# Designing a nanobody against a bacterial Smr domain-containing protein

The target is a bacterial Smr domain-containing protein: MKSLDLHGISHESAKVLVVTFIDSNLDKLPIEIITGNSNYMKKIVLDIVNKYDLKASPKNYYNLGCLVINN

Our starting nanobody, numbered sequentially like the target, is: QVQLVESGGGLVQAGGSLRLSCAASGFTDNTFSIHWYRQAPGKEREWVAAIVWSNGFTHYADSVKGRFTISRDNAKNTVYLQMNSLKPEDTAVYYCNVISILYNGRVENYWGQGTQVTVSS

The two are predicted to dock like this:
Amino acid sequence: MKSLDLHGISHESAKVLVVTFIDSNLDKLPIEIITGNSNYMKKIVLDIVNKYDLKASPKNYYNLGCLVINN
Amino acid sequence: QVQLVESGGGLVQAGGSLRLSCAASGFTDNTFSIHWYRQAPGKEREWVAAIVWSNGFTHYADSVKGRFTISRDNAKNTVYLQMNSLKPEDTAVYYCNVISILYNGRVENYWGQGTQVTVSS
């Protein structure tokens, strides 16, 4: 499963990188995006996922810092 | 090897226009974005604009929205920053930055040498 790690990435760069990652991997779902514990970074990712008509869910219930993106 | 060559900087009067170019080569796929940053003397580097290479999605800092336009020429592997209605506060060294997403999820950053833009009043 391909991943994008957003740790250490500014919010403005993250918006661009998330579009880059999702658009380049639409035919290779599921993919994951590592946001860490930032609610604002998660919002950036979720807003973009919604624009692509995709779904995001936490990778596991104990660590919400990783989102799995699927159809 | 990724290489970035910026050009198009110079001296211009307030209200004028310049177009910057960033020629990029050496990429193995399309999973990257091209960003413009600028840095004025004594200030922190500031993000200006970006374009996603694969689909042409663009994003701008609020300070340049409506004045600057980022675009690409796929045939030349070149990104342009059209800067209109220039103000003295736009004076800075402008850097082209390529961010590539690796298979392991980490990013790689590539930077050009920068091009000086000076806006006189």

All structures and binding effects here are computed estimates, and none has been tested at the bench.

## CDR3 and CDR1

We begin with V107A. In the binder's CDR3, V107 only grazes target L4, I9 and L17. Consider the smaller side chain, which tends to worsen predicted binding. Alanine makes no lasting contact, suggesting that even valine's light hydrophobic touch is useful. The starting design remains our reference, meaning the best design so far.

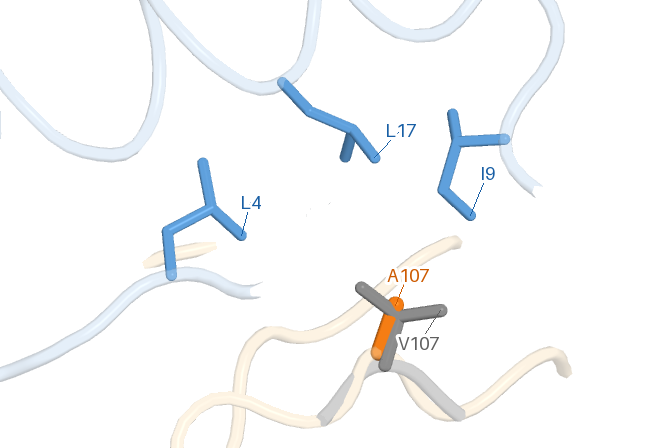
V107A beside target L4, I9 and L17, with the old side chain gray, the new one orange and target residues blue. Dashes in these pictures mark polar contacts in a single prediction; only those that persist from model to model count as bonds in the text.

Next comes N30D+I34V+N109Q. Binder N30 brushes target S24, while binder I34 and N109 have no regular partner. Once these substitutions are made, the binder is expected to grip more loosely than the reference does. D30 loses the touch, V34 makes none, and Q109 just reaches target I9. These small differences do not explain the loss.

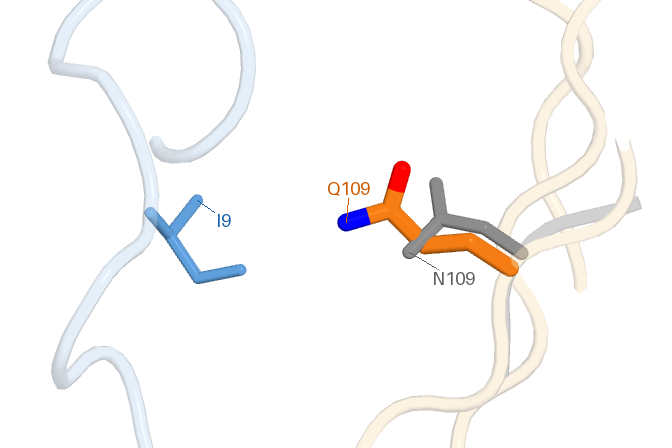
N109Q beside target I9.

## CDR2 and the target helix

In CDR2 we try N55T. This asparagine rests against target D23 and hydrogen-bonds to both it and target Y52. What N55T does to predicted binding is weaken it greatly. The binder can no longer be placed reliably on the target. Threonine, branched and lacking an amide, probably cannot reproduce those bonds.

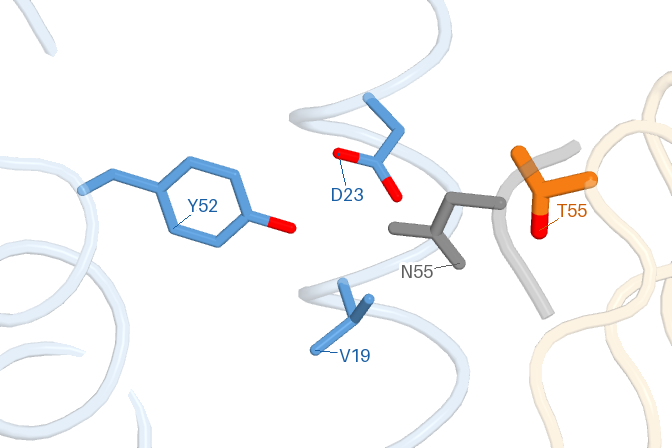
N55T with target V19, D23 and Y52.

Now take H59K+V107M. Binder H59 hydrogen-bonds to target E12 and leans on K15, while V107 skims target L4, I9 and L17. Once this pair is in the sequence, predicted affinity is far lower. No dependable complex emerges. Lysine might be repelled by target K15, or methionine might be too long, and we cannot separate the two.

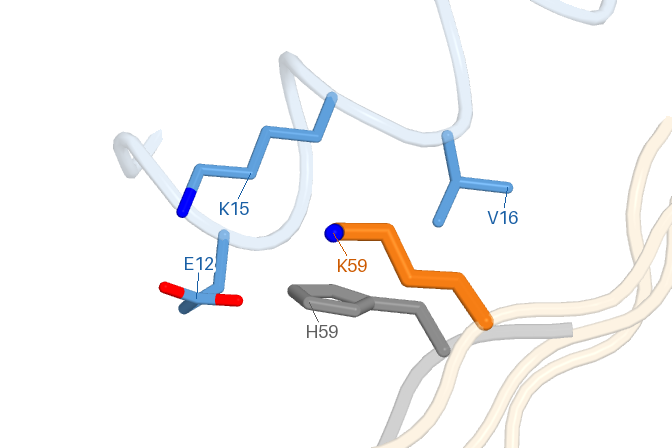
H59K with target E12, K15 and V16.

## CDR3 along the target strand

S100T+N109Q changes two CDR3 residues, neither in regular contact with the target. In the model, it seems to leave affinity intact. T100 still has no partner, Q109 brushes target I9, and binder V107 settles against that same isoleucine. This extra contact apparently adds little, and we keep the reference.

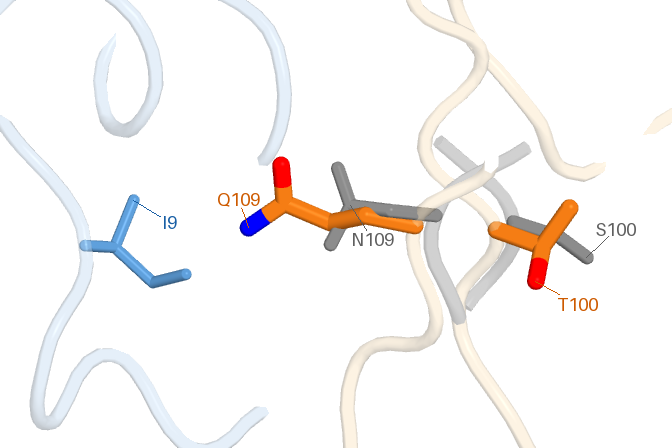
S100T+N109Q with target I9.

G105V replaces a glycine whose backbone hydrogen-bonds to the backbone of target D5. For the modelled complex, this variant is a strongly affinity-reducing change. Its binding position becomes uncertain. Backbone pairing needs a close approach and suitable loop geometry, and a branched side chain could disturb either.

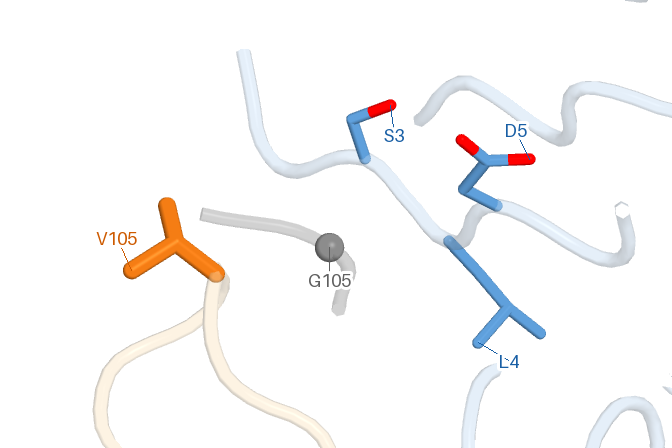
G105V beside target S3, L4 and D5.

## Around target D23 and I9

Back in CDR2, F57 lies against target V19. Consider F57K, which tends to improve predicted binding. The lysine lies along target D23 and forms a salt bridge with it, a plausible source of the gain.

The whole binder also shifts. Its F32 now meets target T20, F21 and S24, while its H35 and A50 leave target V16 and its W47 leaves target E12. This variant becomes the reference.

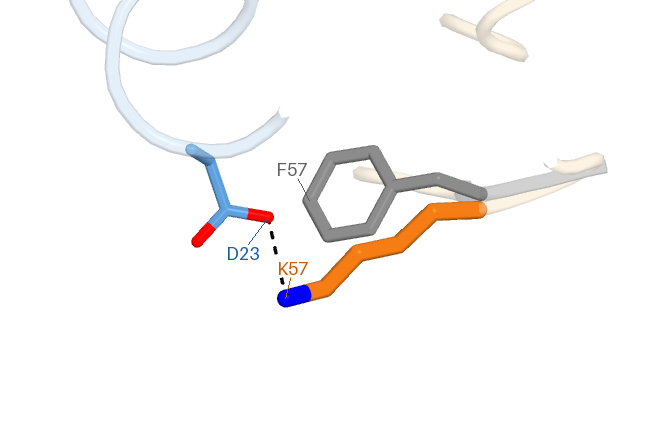
F57K beside target D23, with the old binder laid onto the new pose.

On this background we revisit V107A, with the valine now seated against target I9. Once the substitution is made, the binder is predicted to grip far more loosely than the reference does. The model finds no trustworthy arrangement. Shortening valine may cost more now that it makes a fuller contact.

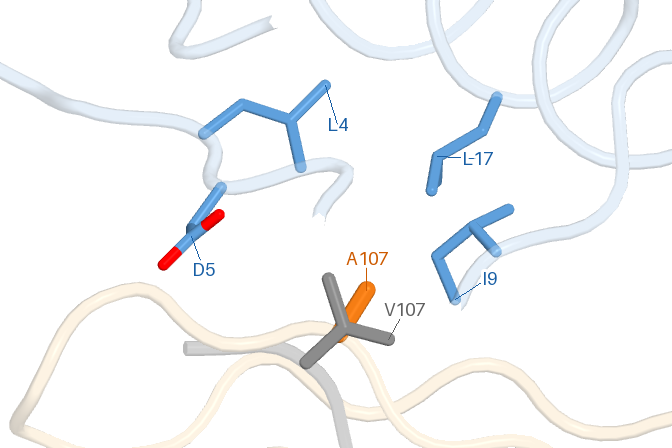
V107A with target L4, D5, I9 and L17.

K57E+R106A reverses the charge that pairs with target D23 and removes an arginine that grazes target D5. What this does to computed binding is weaken it sharply. E57 forms a salt bridge with target K51 instead, and A106 has no partner.

The binder moves, losing the F32 contacts, and its T31, H35 and W47 return to target S24, V16 and E12, respectively. Repulsion from D23 is a likely cause, although R106A may contribute.

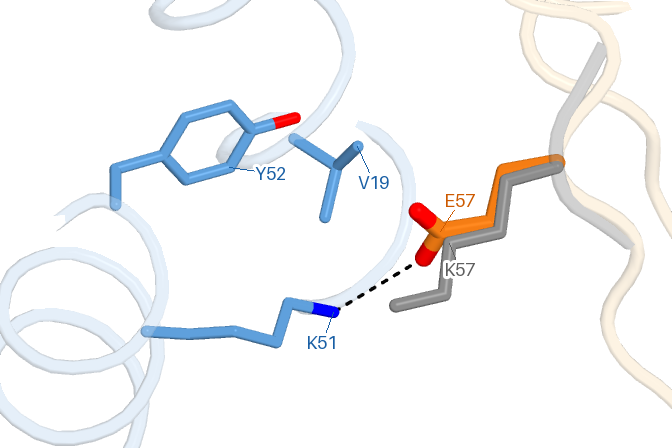
K57E with target V19, K51 and Y52, the old binder laid onto the new pose.

H59W+V107Y puts large rings where H59 now contacts target T20 and V107 contacts target I9. Once both are in the sequence, expected affinity is much lower. We get no reliable structure to inspect, but crowding at either site is plausible.

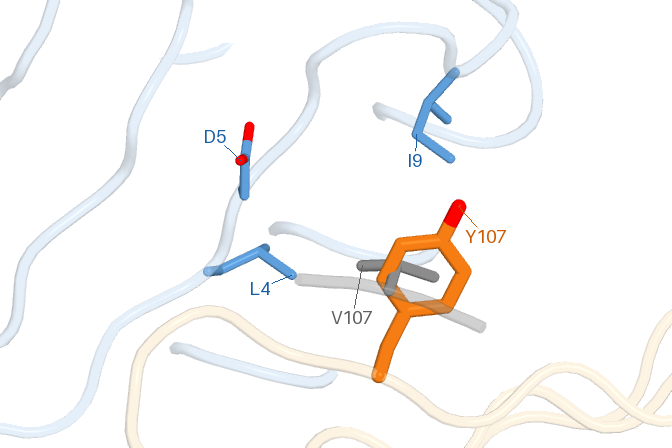
V107Y with target L4, D5 and I9.

## CDR1 and the target loop

Our next variant is T31N+F32Y+N109Q. In the reference, T31 has no regular partner, F32 lies against target T20, F21 and S24, and N109 brushes target I9. In the prediction, the combination seems to enhance affinity, and it becomes the reference.

Neither N31 nor Y32 holds the target, but Q109 rests on target I9 and hydrogen-bonds to the backbone of G8. The binder shifts, bringing its H35 against target S13 and V16 and letting its Y37 hydrogen-bond to target S10. Binder W47 leaves target V16, H59 leaves target T20, and K57 keeps its salt bridge without lying along D23.

Glutamine's extra reach may help. But N109Q has appeared twice without an overall gain, so the credit goes to the combination on this background.

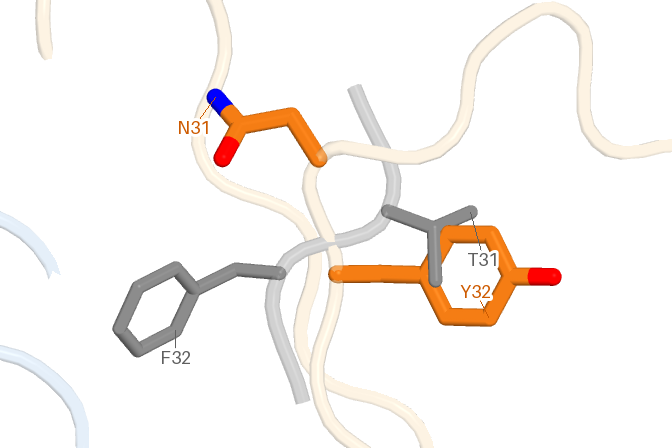
T31N+F32Y, with the old binder laid onto the new pose and no target residue near enough to draw.

Now we try H35N+K57N. Binder H35 touches target S13 and V16 and hydrogen-bonds to S13, while K57 pairs with target D23. For the modelled complex, this is a strongly affinity-reducing change. N35 only skims V16, and N57 meets D23 with a hydrogen bond in place of the salt bridge.

The binder moves its N31 and S33 into hydrogen bonds with target S24 and T20, but loses Y37's bonds to target S10 and S13 and A50's contact with V16. The new bonds apparently cannot repay these losses.

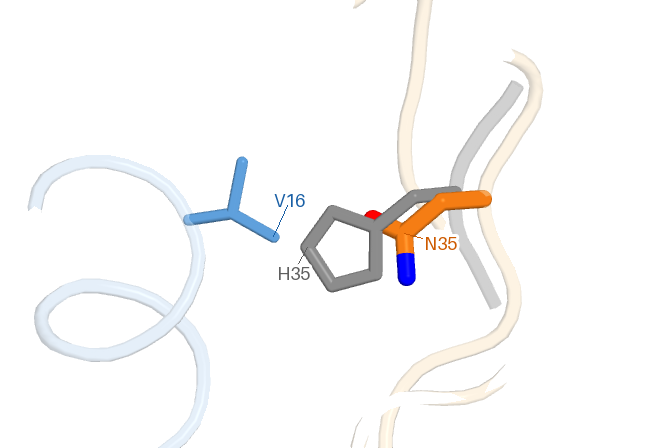
H35N beside target V16, with the old binder laid onto the new pose.

## The hydrophobic patch and neighbouring strand

Binder V107 now sits against target I9 and L17. Consider V107I, which tends to worsen predicted binding. Isoleucine keeps I9 but trades L17 for target L4. One extra carbon seems enough to disturb the fit.

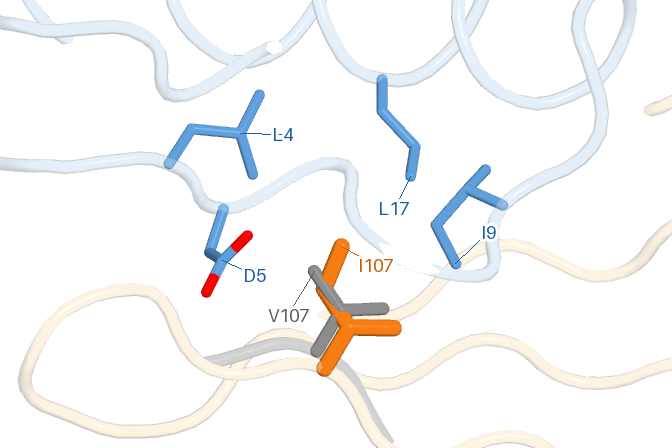
V107I with target L4, D5, I9 and L17.

V107F replaces the same valine, against target I9 and L17, with an aromatic residue. Once it is made, the binder is expected to grip far more loosely than the reference does. No convincing placement remains. With alanine and isoleucine also losing, the site appears to select for size and shape as well as hydrophobicity.

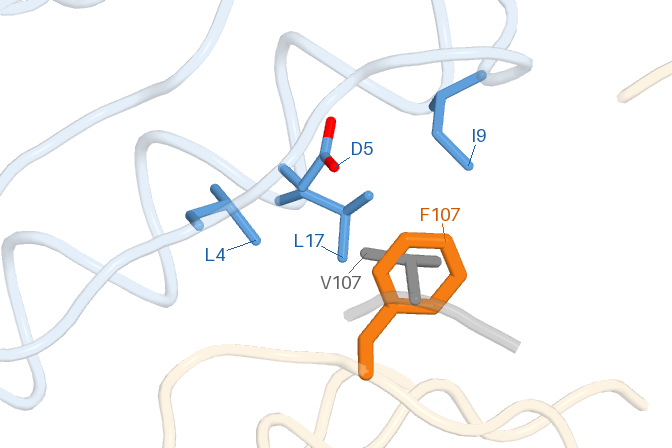
V107F with target L4, D5, I9 and L17.

In CDR1, S33L replaces a serine that lightly touches target V16 and L17. What it does to predicted binding is weaken it severely. The model cannot settle on a complex. Those hydrophobic neighbours would suit leucine chemically, so lack of room is a likely explanation.

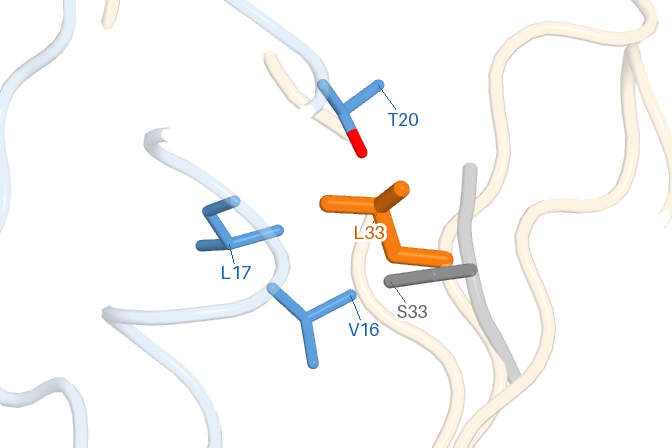
S33L with target V16, L17 and T20, the variant laid onto the earlier design's pose.

Then comes S100T+I101L. Binder S100 has no regular partner, while I101 contacts target L4 and L17. Once the pair is in the sequence, predicted affinity is higher, and we have a new reference. L101 keeps L4 and exchanges L17 for target F21, while T100 stays out of contact. Leucine's different branching may suit that aromatic ring. S100T was earlier part of a neutral pair, which points toward leucine, though no variant isolates it.

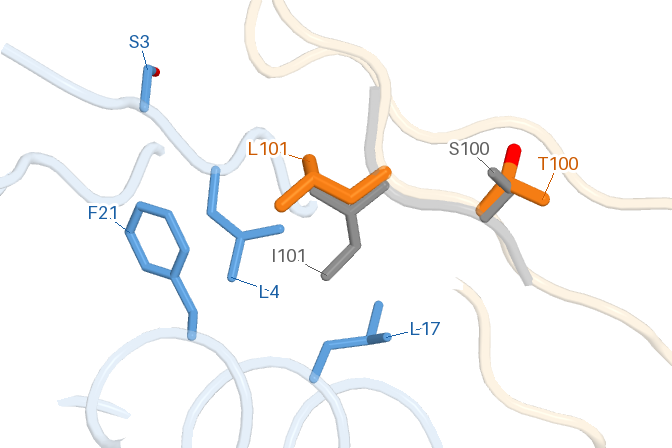
S100T+I101L with target S3, L4, L17 and F21.

G105Y+R106K changes the glycine that pairs with the backbone of target D5, along with the arginine that grazes D5. In the model, it seems to diminish affinity. The backbone bond disappears, Y105 merely brushes target S3, D5 and I34, and K106 has no partner. Binder L101 also loses target F21. As with valine, a side chain at 105 probably disrupts the pairing, although R106K may share the blame.

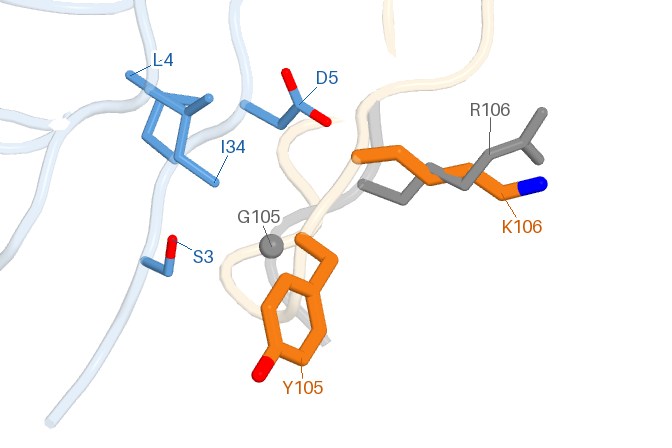
G105Y+R106K with target S3, L4, D5 and I34.

## The whole interface

The best design carries T31N+F32Y+F57K+S100T+I101L+N109Q. Its interface is modelled with confidence, and it is predicted to bind far better than the start.

Its sequence is: QVQLVESGGGLVQAGGSLRLSCAASGFTDNNYSIHWYRQAPGKEREWVAAIVWSNGKTHYADSVKGRFTISRDNAKNTVYLQMNSLKPEDTAVYYCNVITLLYNGRVEQYWGQGTQVTVSS

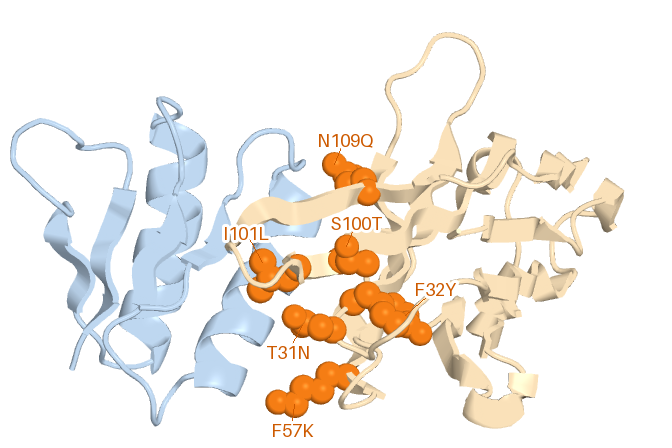
The final complex, with the target pale blue, the binder pale orange and side chains that differ from the start as orange spheres.

So what does this target want? In CDR3, the predictions favor closely fitted aliphatic side chains: I99 on target L17, L101 on target L4 and F21, and V107 on target I9. Two hydrogen bonds to the target's backbone accompany them, from G105 to D5 and from Q109 to G8.

Along the helix, they favor a positive charge at binder position 57, facing target D23. Polar rings supply hydrogen bonds, from H35 to target S13 and from Y37 to target S10 and S13. Binder H35, A50 and H59 cover target V16, and W47 meets target E12.

The predictions argue against shrinking or enlarging V107, giving position 105 a bulky side chain, or putting leucine at 33. Threonine at 55 is disfavored in the starting design, although N55 is not among the final contacts. They also discourage giving up the charge at 57, with the caution that this evidence includes paired substitutions.